# Mutating a nanobody against a Tenacibaculum four helix bundle protein

The starting design is a nanobody (VHH) that rests all three CDR loops against helices and adjoining loops of a four helix bundle protein from Tenacibaculum sp. MAR_2009_124.

Starting nanobody: QVQLVESGGGLVQAGGSLRLSCTASGRTLDDYAFAWFRQAPGKEREFLATVEWSNGRTYYMDSVKGRFTISRDKGKNTVYLQMDSLKPEDTAVYYCTARLRFSSNYAYWGQGTQVTVSS

Target: MKVKIKFSVEQIVAINKLLNELYTLSFNNYNTMQKVQISIGVKLSDTFEKKKRGLYKKLDLLNANEKKSMEFLYHEAWALKELLINEIGILDNAFHKIQAQNAIDLLDEKIPSYE

The two are predicted to dock like this:
Amino acid sequence: MKVKIKFSVEQIVAINKLLNELYTLSFNNYNTMQKVQISIGVKLSDTFEKKKRGLYKKLDLLNANEKKSMEFLYHEAWALKELLINEIGILDNAFHKIQAQNAIDLLDEKIPSYE
Amino acid sequence: QVQLVESGGGLVQAGGSLRLSCTASGRTLDDYAFAWFRQAPGKEREFLATVEWSNGRTYYMDSVKGRFTISRDKGKNTVYLQMDSLKPEDTAVYYCTARLRFSSNYAYWGQGTQVTVSS
Repeated sequence: MKVKIKFSVEQIVAINKLLNELYTLSFNNYNTMQKVQISIGVKLSDTFEKKKRGLYKKLDLLNANEKKSMEFLYHEAWALKELLINEIGILDNAFHKIQAQNAIDLLDEKIPSYE
Repeated sequence: QVQLVESGGGLVQAGGSLRLSCTASGRTLDDYAFAWFRQAPGKEREFLATVEWSNGRTYYMDSVKGRFTISRDKGKNTVYLQMDSLKPEDTAVYYCTARLRFSSNYAYWGQGTQVTVSS
């Protein structure tokens, strides 16, 4: 099952900034579920880093207003949302914080609910 | 897994300063963020500030930004809250707490220390 989300350049940058913090963790104190979430987040950080670098190569040719489609497996979208919710406060720039909150709202809207 | 003991509370005049201490003991603290909350009588606990143990990075609520400073000393396993320009509305029990980074759960709490600011 896949989740498709269009993110702005600013949202991608804010997400990347937050996910890069995962590389500072030692894992010693985390339980299995937390380790799974963090492991997914580390892979997503690489994905967002590559996406950000691609966008920088295009900014001279395009206005930076174009949103970029990204596709996630269900567990990836779930982990992304949870990691953002838990650490949005580390973003000290109010603009980046707003962008991360908007990304959380998009993820919440697009992630299917199973009952 | 982590034990927290607050100290440094007391009575202080409005406009004065006070420094709270929170001594942490337990396993390696590197993945933890520490925070101060307060609770005035009849009110819910209010988050004030947080510091990440490993890197010293901080975040503050607007209500205390500029007046309160959170910090940590790794050598003493201690987190501090420096409170300046104190007001009577700062009167509360102050709690030190800890959570793992990227977790929503503040799992460890101290017993609290009373701060009273008189006019």

Numbering runs sequentially along each chain and follows no antibody scheme. From CDR3, F102 lies among target L18, E21, L22, L25, L83 and E87, while R99 and R101 form salt bridges with target E87 and E21, respectively. CDR2 approaches the same glutamates, and CDR1 meets the target loop at S26, N29 and Y30. Every structure, gain, loss and neutral result here is a computed estimate, not a measurement. Each step mutates the parent sequence, the best design so far.

1. Q: What does S103→D + S104→D in CDR3 do?

A: It causes a large predicted loss. Both serines only graze target N86, with S103 also near Q34, and the variant cannot be placed reliably. Two added carboxylates may be unwelcome beside an acidic site.

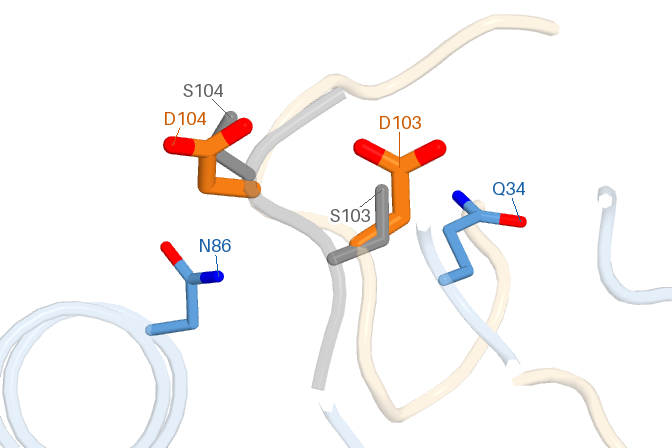
S103→D + S104→D overlaid on the parent pose near target Q34 and N86, with old side chains gray, new ones orange and target residues blue. In every panel, a dashed line is a polar contact in that particular model; the description keeps to bonds found in a majority of the models.

2. Q: How does R57→K + S103→A, spanning CDR2 and CDR3, compare?

A: Predicted binding is essentially unchanged, and the parent sequence stays. The salt bridge from R57 to target E21 gives way to faint lysine contacts with E21 and I90, while alanine skims Q34 and N86 as serine does. Neither that bridge nor the serine hydroxyl appears essential.

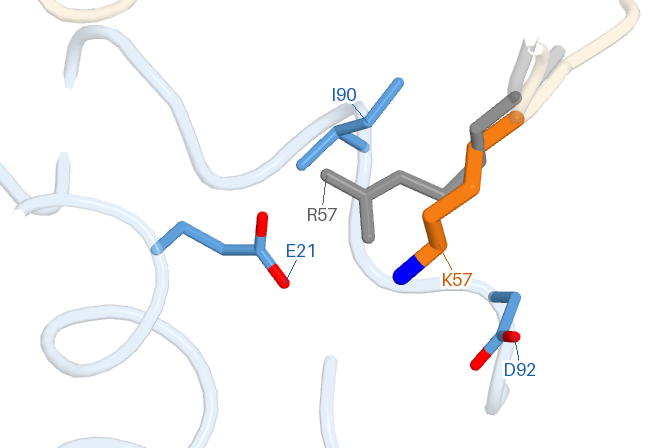
R57→K beside target E21, I90 and D92.

3. Q: What follows from R101→Y + F102→I in CDR3?

A: Predicted affinity falls sharply, and no dependable pose emerges. In the parent sequence, R101 pairs with target E21, hydrogen-bonds to T24 and leans on L25, while F102 occupies the leucine-rich patch. Tyrosine removes the charge and isoleucine the ring, so either could be responsible.

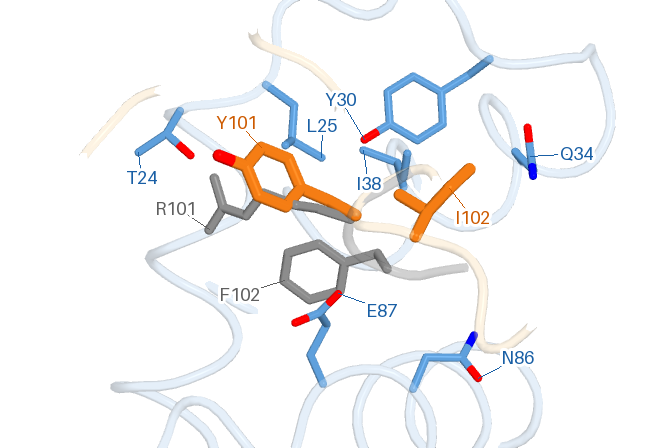
R101→Y + F102→I overlaid on the parent pose near target T24, L25, Y30 and E87.

4. Q: And F102→I by itself?

A: This too is a large predicted loss, with the binding position uncertain. Isoleucine is hydrophobic, but it is smaller and branches near the backbone. It probably cannot span target L18, L22, L25 and L83 as the flat phenyl ring does.

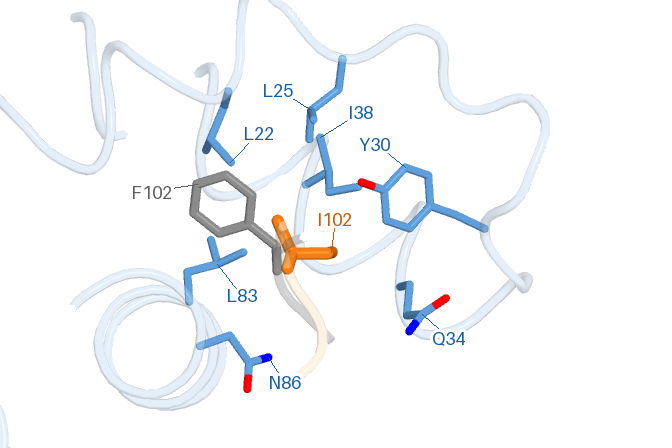
F102→I among target L22, L25, Y30 and L83.

5. Q: What about T28→V in CDR1 with S103→E in CDR3, that is, T28→V + S103→E?

A: Predicted binding is reduced, and the pose is unreliable. T28 hydrogen-bonds to target N29 through its backbone, which valine could in principle preserve. Since position 103 accepts alanine in step 2, the new negative charge is a plausible cause, echoing step 1, but neither mutation is isolated.

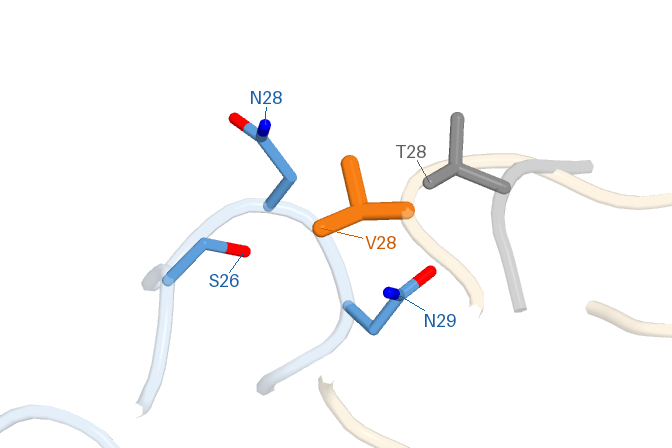
T28→V beside target S26, N28 and N29.

6. Q: How does the nanobody respond to R101→S in CDR3?

A: Predicted affinity drops steeply. Serine is too short and lacks the charge to reproduce arginine's bridge to target E21 or its packing against L25, and the complex has no trustworthy arrangement. The long, positive side chain seems central here.

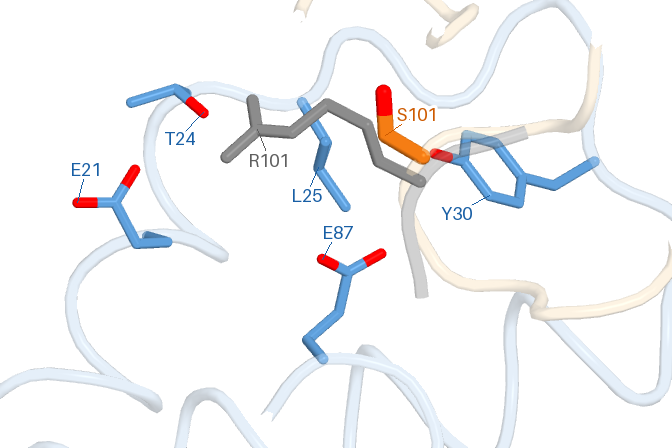
R101→S overlaid on the parent pose near target E21, T24, L25, Y30 and E87.

7. Q: Where does D31→T + F102→L, in CDR1 and CDR3, lead?

A: To a large predicted loss, without a settled pose. D31 normally hydrogen-bonds to the side chain and backbone of target S26 and rests against Y30. Threonine may disturb those bonds, and leucine may fill the hydrophobic patch less well than phenylalanine. Their shares cannot be separated.

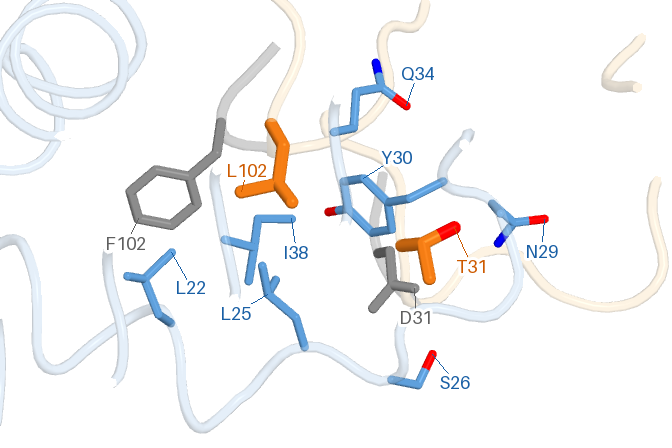
D31→T + F102→L overlaid on the parent pose near target L22, L25, S26 and Y30.

8. Q: What happens with E52→D + F102→L, in CDR2 and CDR3?

A: The pair is expected to reduce affinity greatly. Binder E52 sits near the like charges of target E21 and E87, and aspartate shortens it while keeping the charge. The variant's contacts are uncertain, but sharing F102→L with step 7 casts suspicion on the missing ring.

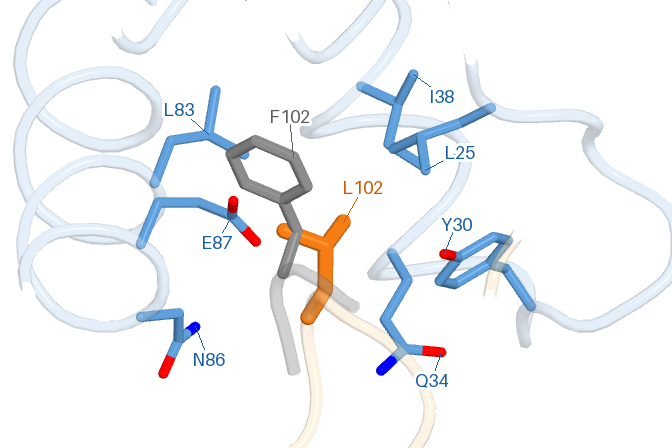
F102→L among target L25, Y30, L83, N86 and E87.

9. Q: What is the effect of R99→K + S104→T in CDR3?

A: Predicted binding holds about level, so neither mutation is kept. Lysine preserves the salt bridge to target E87, and threonine brushes N86 just as serine does. Binder R101 also picks up a bridge to E87. Either positive side chain appears to serve at 99.

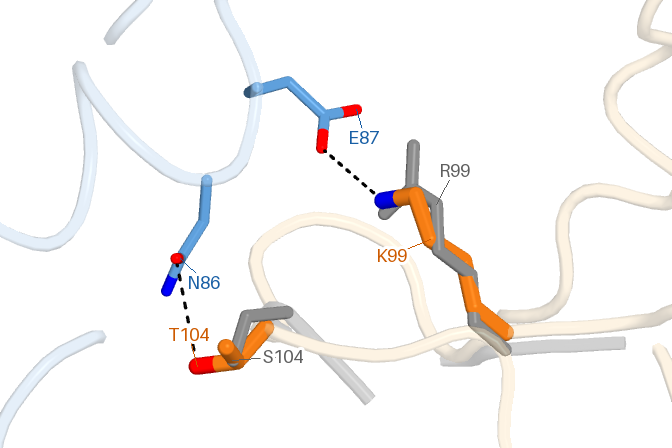
R99→K + S104→T beside target N86 and E87.

10. Q: What comes of N55→T in CDR2?

A: Predicted affinity is about the same, and the parent sequence stands. Neither residue makes lasting contact with the target. The extra bridge from binder R101 to target E87 appears again, without evident benefit.

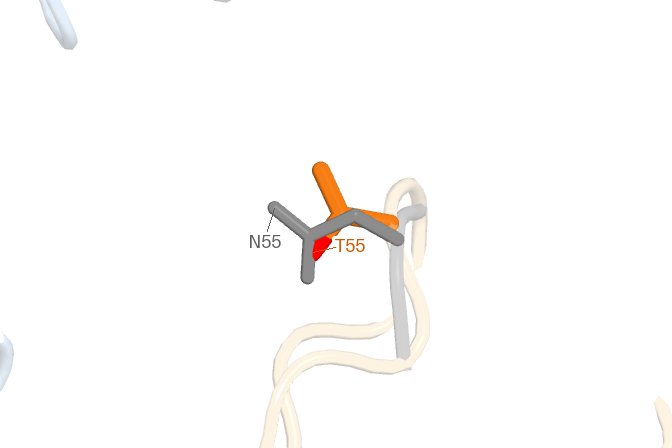
N55→T, with no target residue close enough to draw.

11. Q: How does R27→P + L100→F, in CDR1 and CDR3, fare?

A: Predicted binding is greatly reduced, leaving the placement in doubt. R27 has no persistent target contact here, whereas L100 lies against target N29 and Y30. Proline could distort CDR1, or phenylalanine could crowd the target loop.

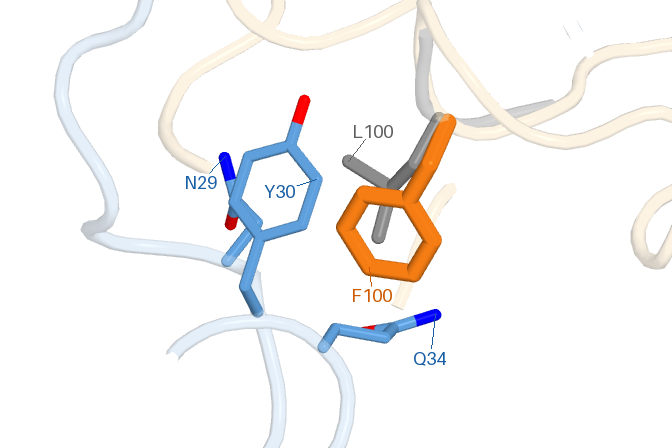
L100→F overlaid on the parent pose near target N29, Y30 and Q34.

12. Q: What does A107→E in CDR3 bring?

A: A predicted gain, and it enters the parent sequence. Neither alanine nor glutamate steadily touches the target, so direct contacts do not explain it. Elsewhere, binder R57 now packs against target I90 and R101 bridges to E87. An indirect effect on loop shape is possible, though that bridge also appears in neutral steps 9 and 10.

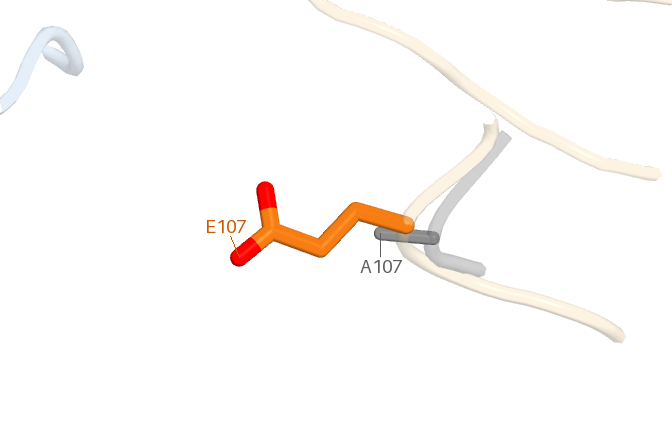
A107→E, with no target residue within drawing range.

13. Q: How does L100→I in CDR3 compare with this parent sequence?

A: Predicted affinity falls, and leucine stays. Isoleucine still meets target N29 and Y30, but binder E52 and R57 lose their packing against I90. Branching nearer the backbone may shift how the nanobody sits, with consequences for another loop.

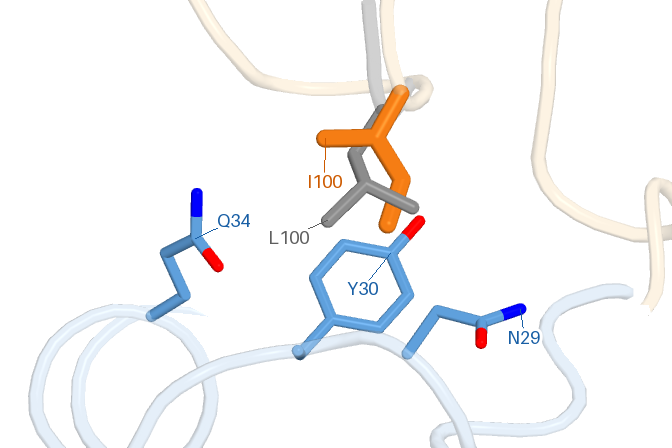
L100→I beside target N29, Y30 and Q34.

14. Q: With E107 in place, what does F102→I do?

A: It again gives a large predicted loss. As in step 4, replacing the ring that lies among the target's leucines leaves no reliable pose. The preference for phenylalanine seems to hold in both backgrounds.

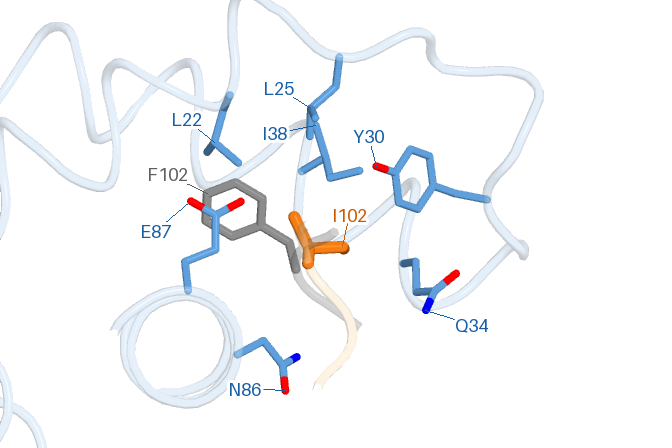
F102→I among target L22, L25, Y30, N86 and E87.

15. Q: What results from R27→S + Y59→I, in CDR1 and CDR2?

A: Predicted binding is improved, and both mutations carry forward. In the current parent sequence, R27 hydrogen-bonds to and packs against target N29. Serine hardly reaches it, but neighboring T28 gains a hydrogen bond there. Position 59 trades tyrosine's contact with target G89 for isoleucine's with I90, while binder E52 loses its packing against I90. Pairing two aliphatic side chains may help, as may the rearrangement in CDR1, and neither can claim the gain alone.

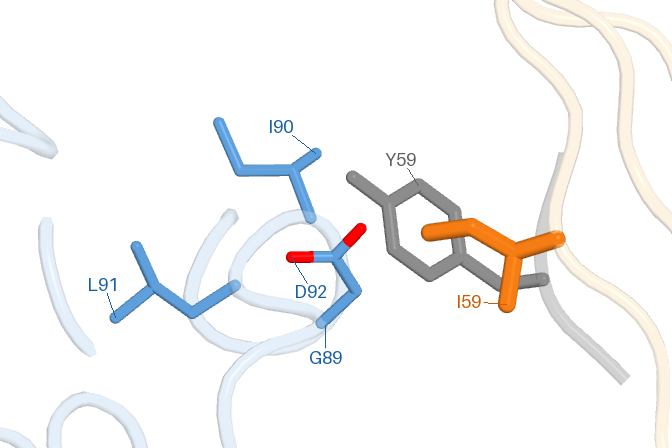
Y59→I beside target G89, I90, L91 and D92.

16. Q: What about R99→N in CDR3?

A: Predicted affinity falls a long way, and the mutation is dropped. Short, neutral asparagine cannot form the salt bridge to target E87, and the variant has no well-defined pose. Given that lysine is tolerated in step 9, this position probably needs positive charge with enough reach.

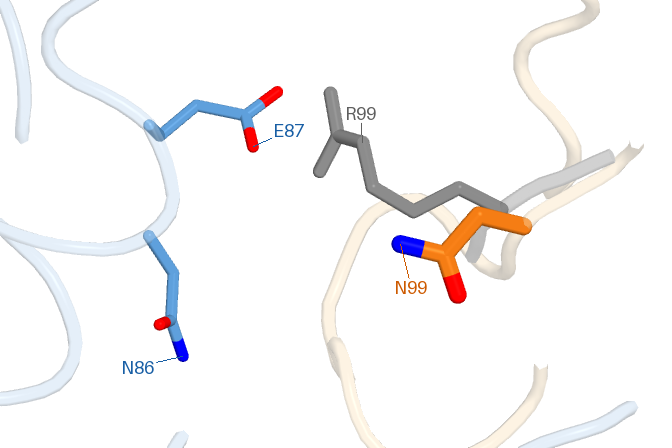
R99→N overlaid on the parent pose near target N86 and E87.

17. Q: How does E52→L + N55→D in CDR2 turn out?

A: It is expected to enhance affinity, and both mutations are kept. Leucine only lightly touches target I90, but it removes a negative charge near E21 and E87. Position 55 remains without stable contact. Binder R101 gains packing against target E87 and loses its hydrogen bond to T24. Relief of charge repulsion is a reasonable explanation, although E52→L is not tested alone.

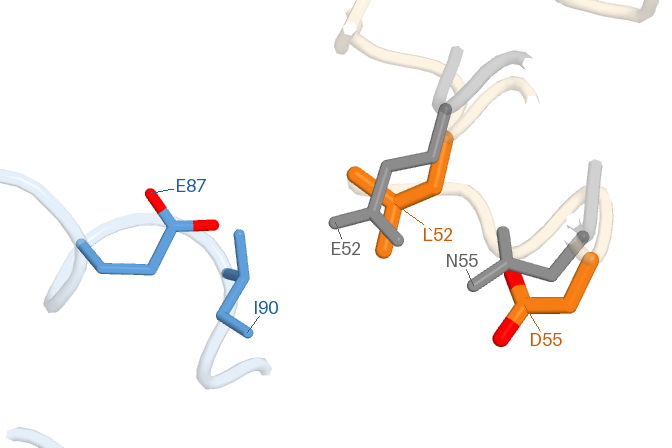
E52→L + N55→D with target E87 and I90.

The best design overall carries R27→S + E52→L + N55→D + Y59→I + A107→E. It shows a large predicted gain over the start, and its interface is modelled with confidence.

Final nanobody: QVQLVESGGGLVQAGGSLRLSCTASGSTLDDYAFAWFRQAPGKEREFLATVLWSDGRTIYMDSVKGRFTISRDKGKNTVYLQMDSLKPEDTAVYYCTARLRFSSNYEYWGQGTQVTVSS

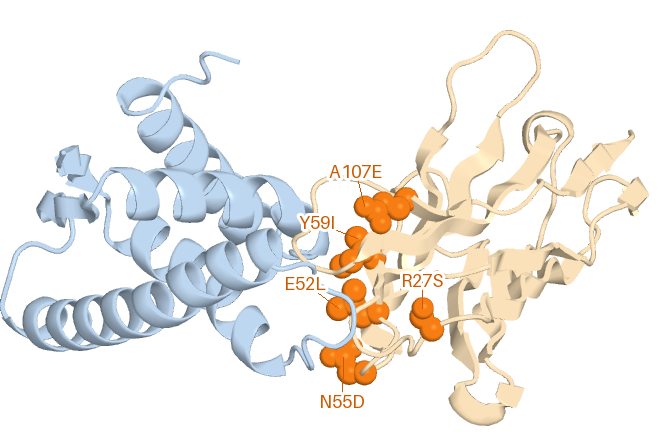
The whole final complex, with the target pale blue, the binder pale orange and side chains that differ from the start as orange spheres.

What does this target want from a binder? The predictions favor a CDR3 that matches both its hydrophobic patch and the acids beside it. That means phenylalanine at 102 against target L22, L25 and L83, arginine at 101 bridging E21 and E87, and arginine or lysine at 99 facing E87. Leucine is preferred at 100, against target N29 and Y30. In CDR1, T28 and D31 hydrogen-bond to that same target loop while Y32 packs against it.

Around this core, the predictions favor isoleucine at 59 against target I90 and D92, together with serine at 27, and uncharged leucine at 52 together with aspartate at 55. Each is supported only as a pair. Glutamate at 107 is favored for reasons the contacts leave open. The predictions argue against replacing the ring at 102 with an aliphatic side chain, putting short neutral residues at 99 or 101, or moving the branch point at 100. More tentatively, they also disfavor acids at 103 and 104.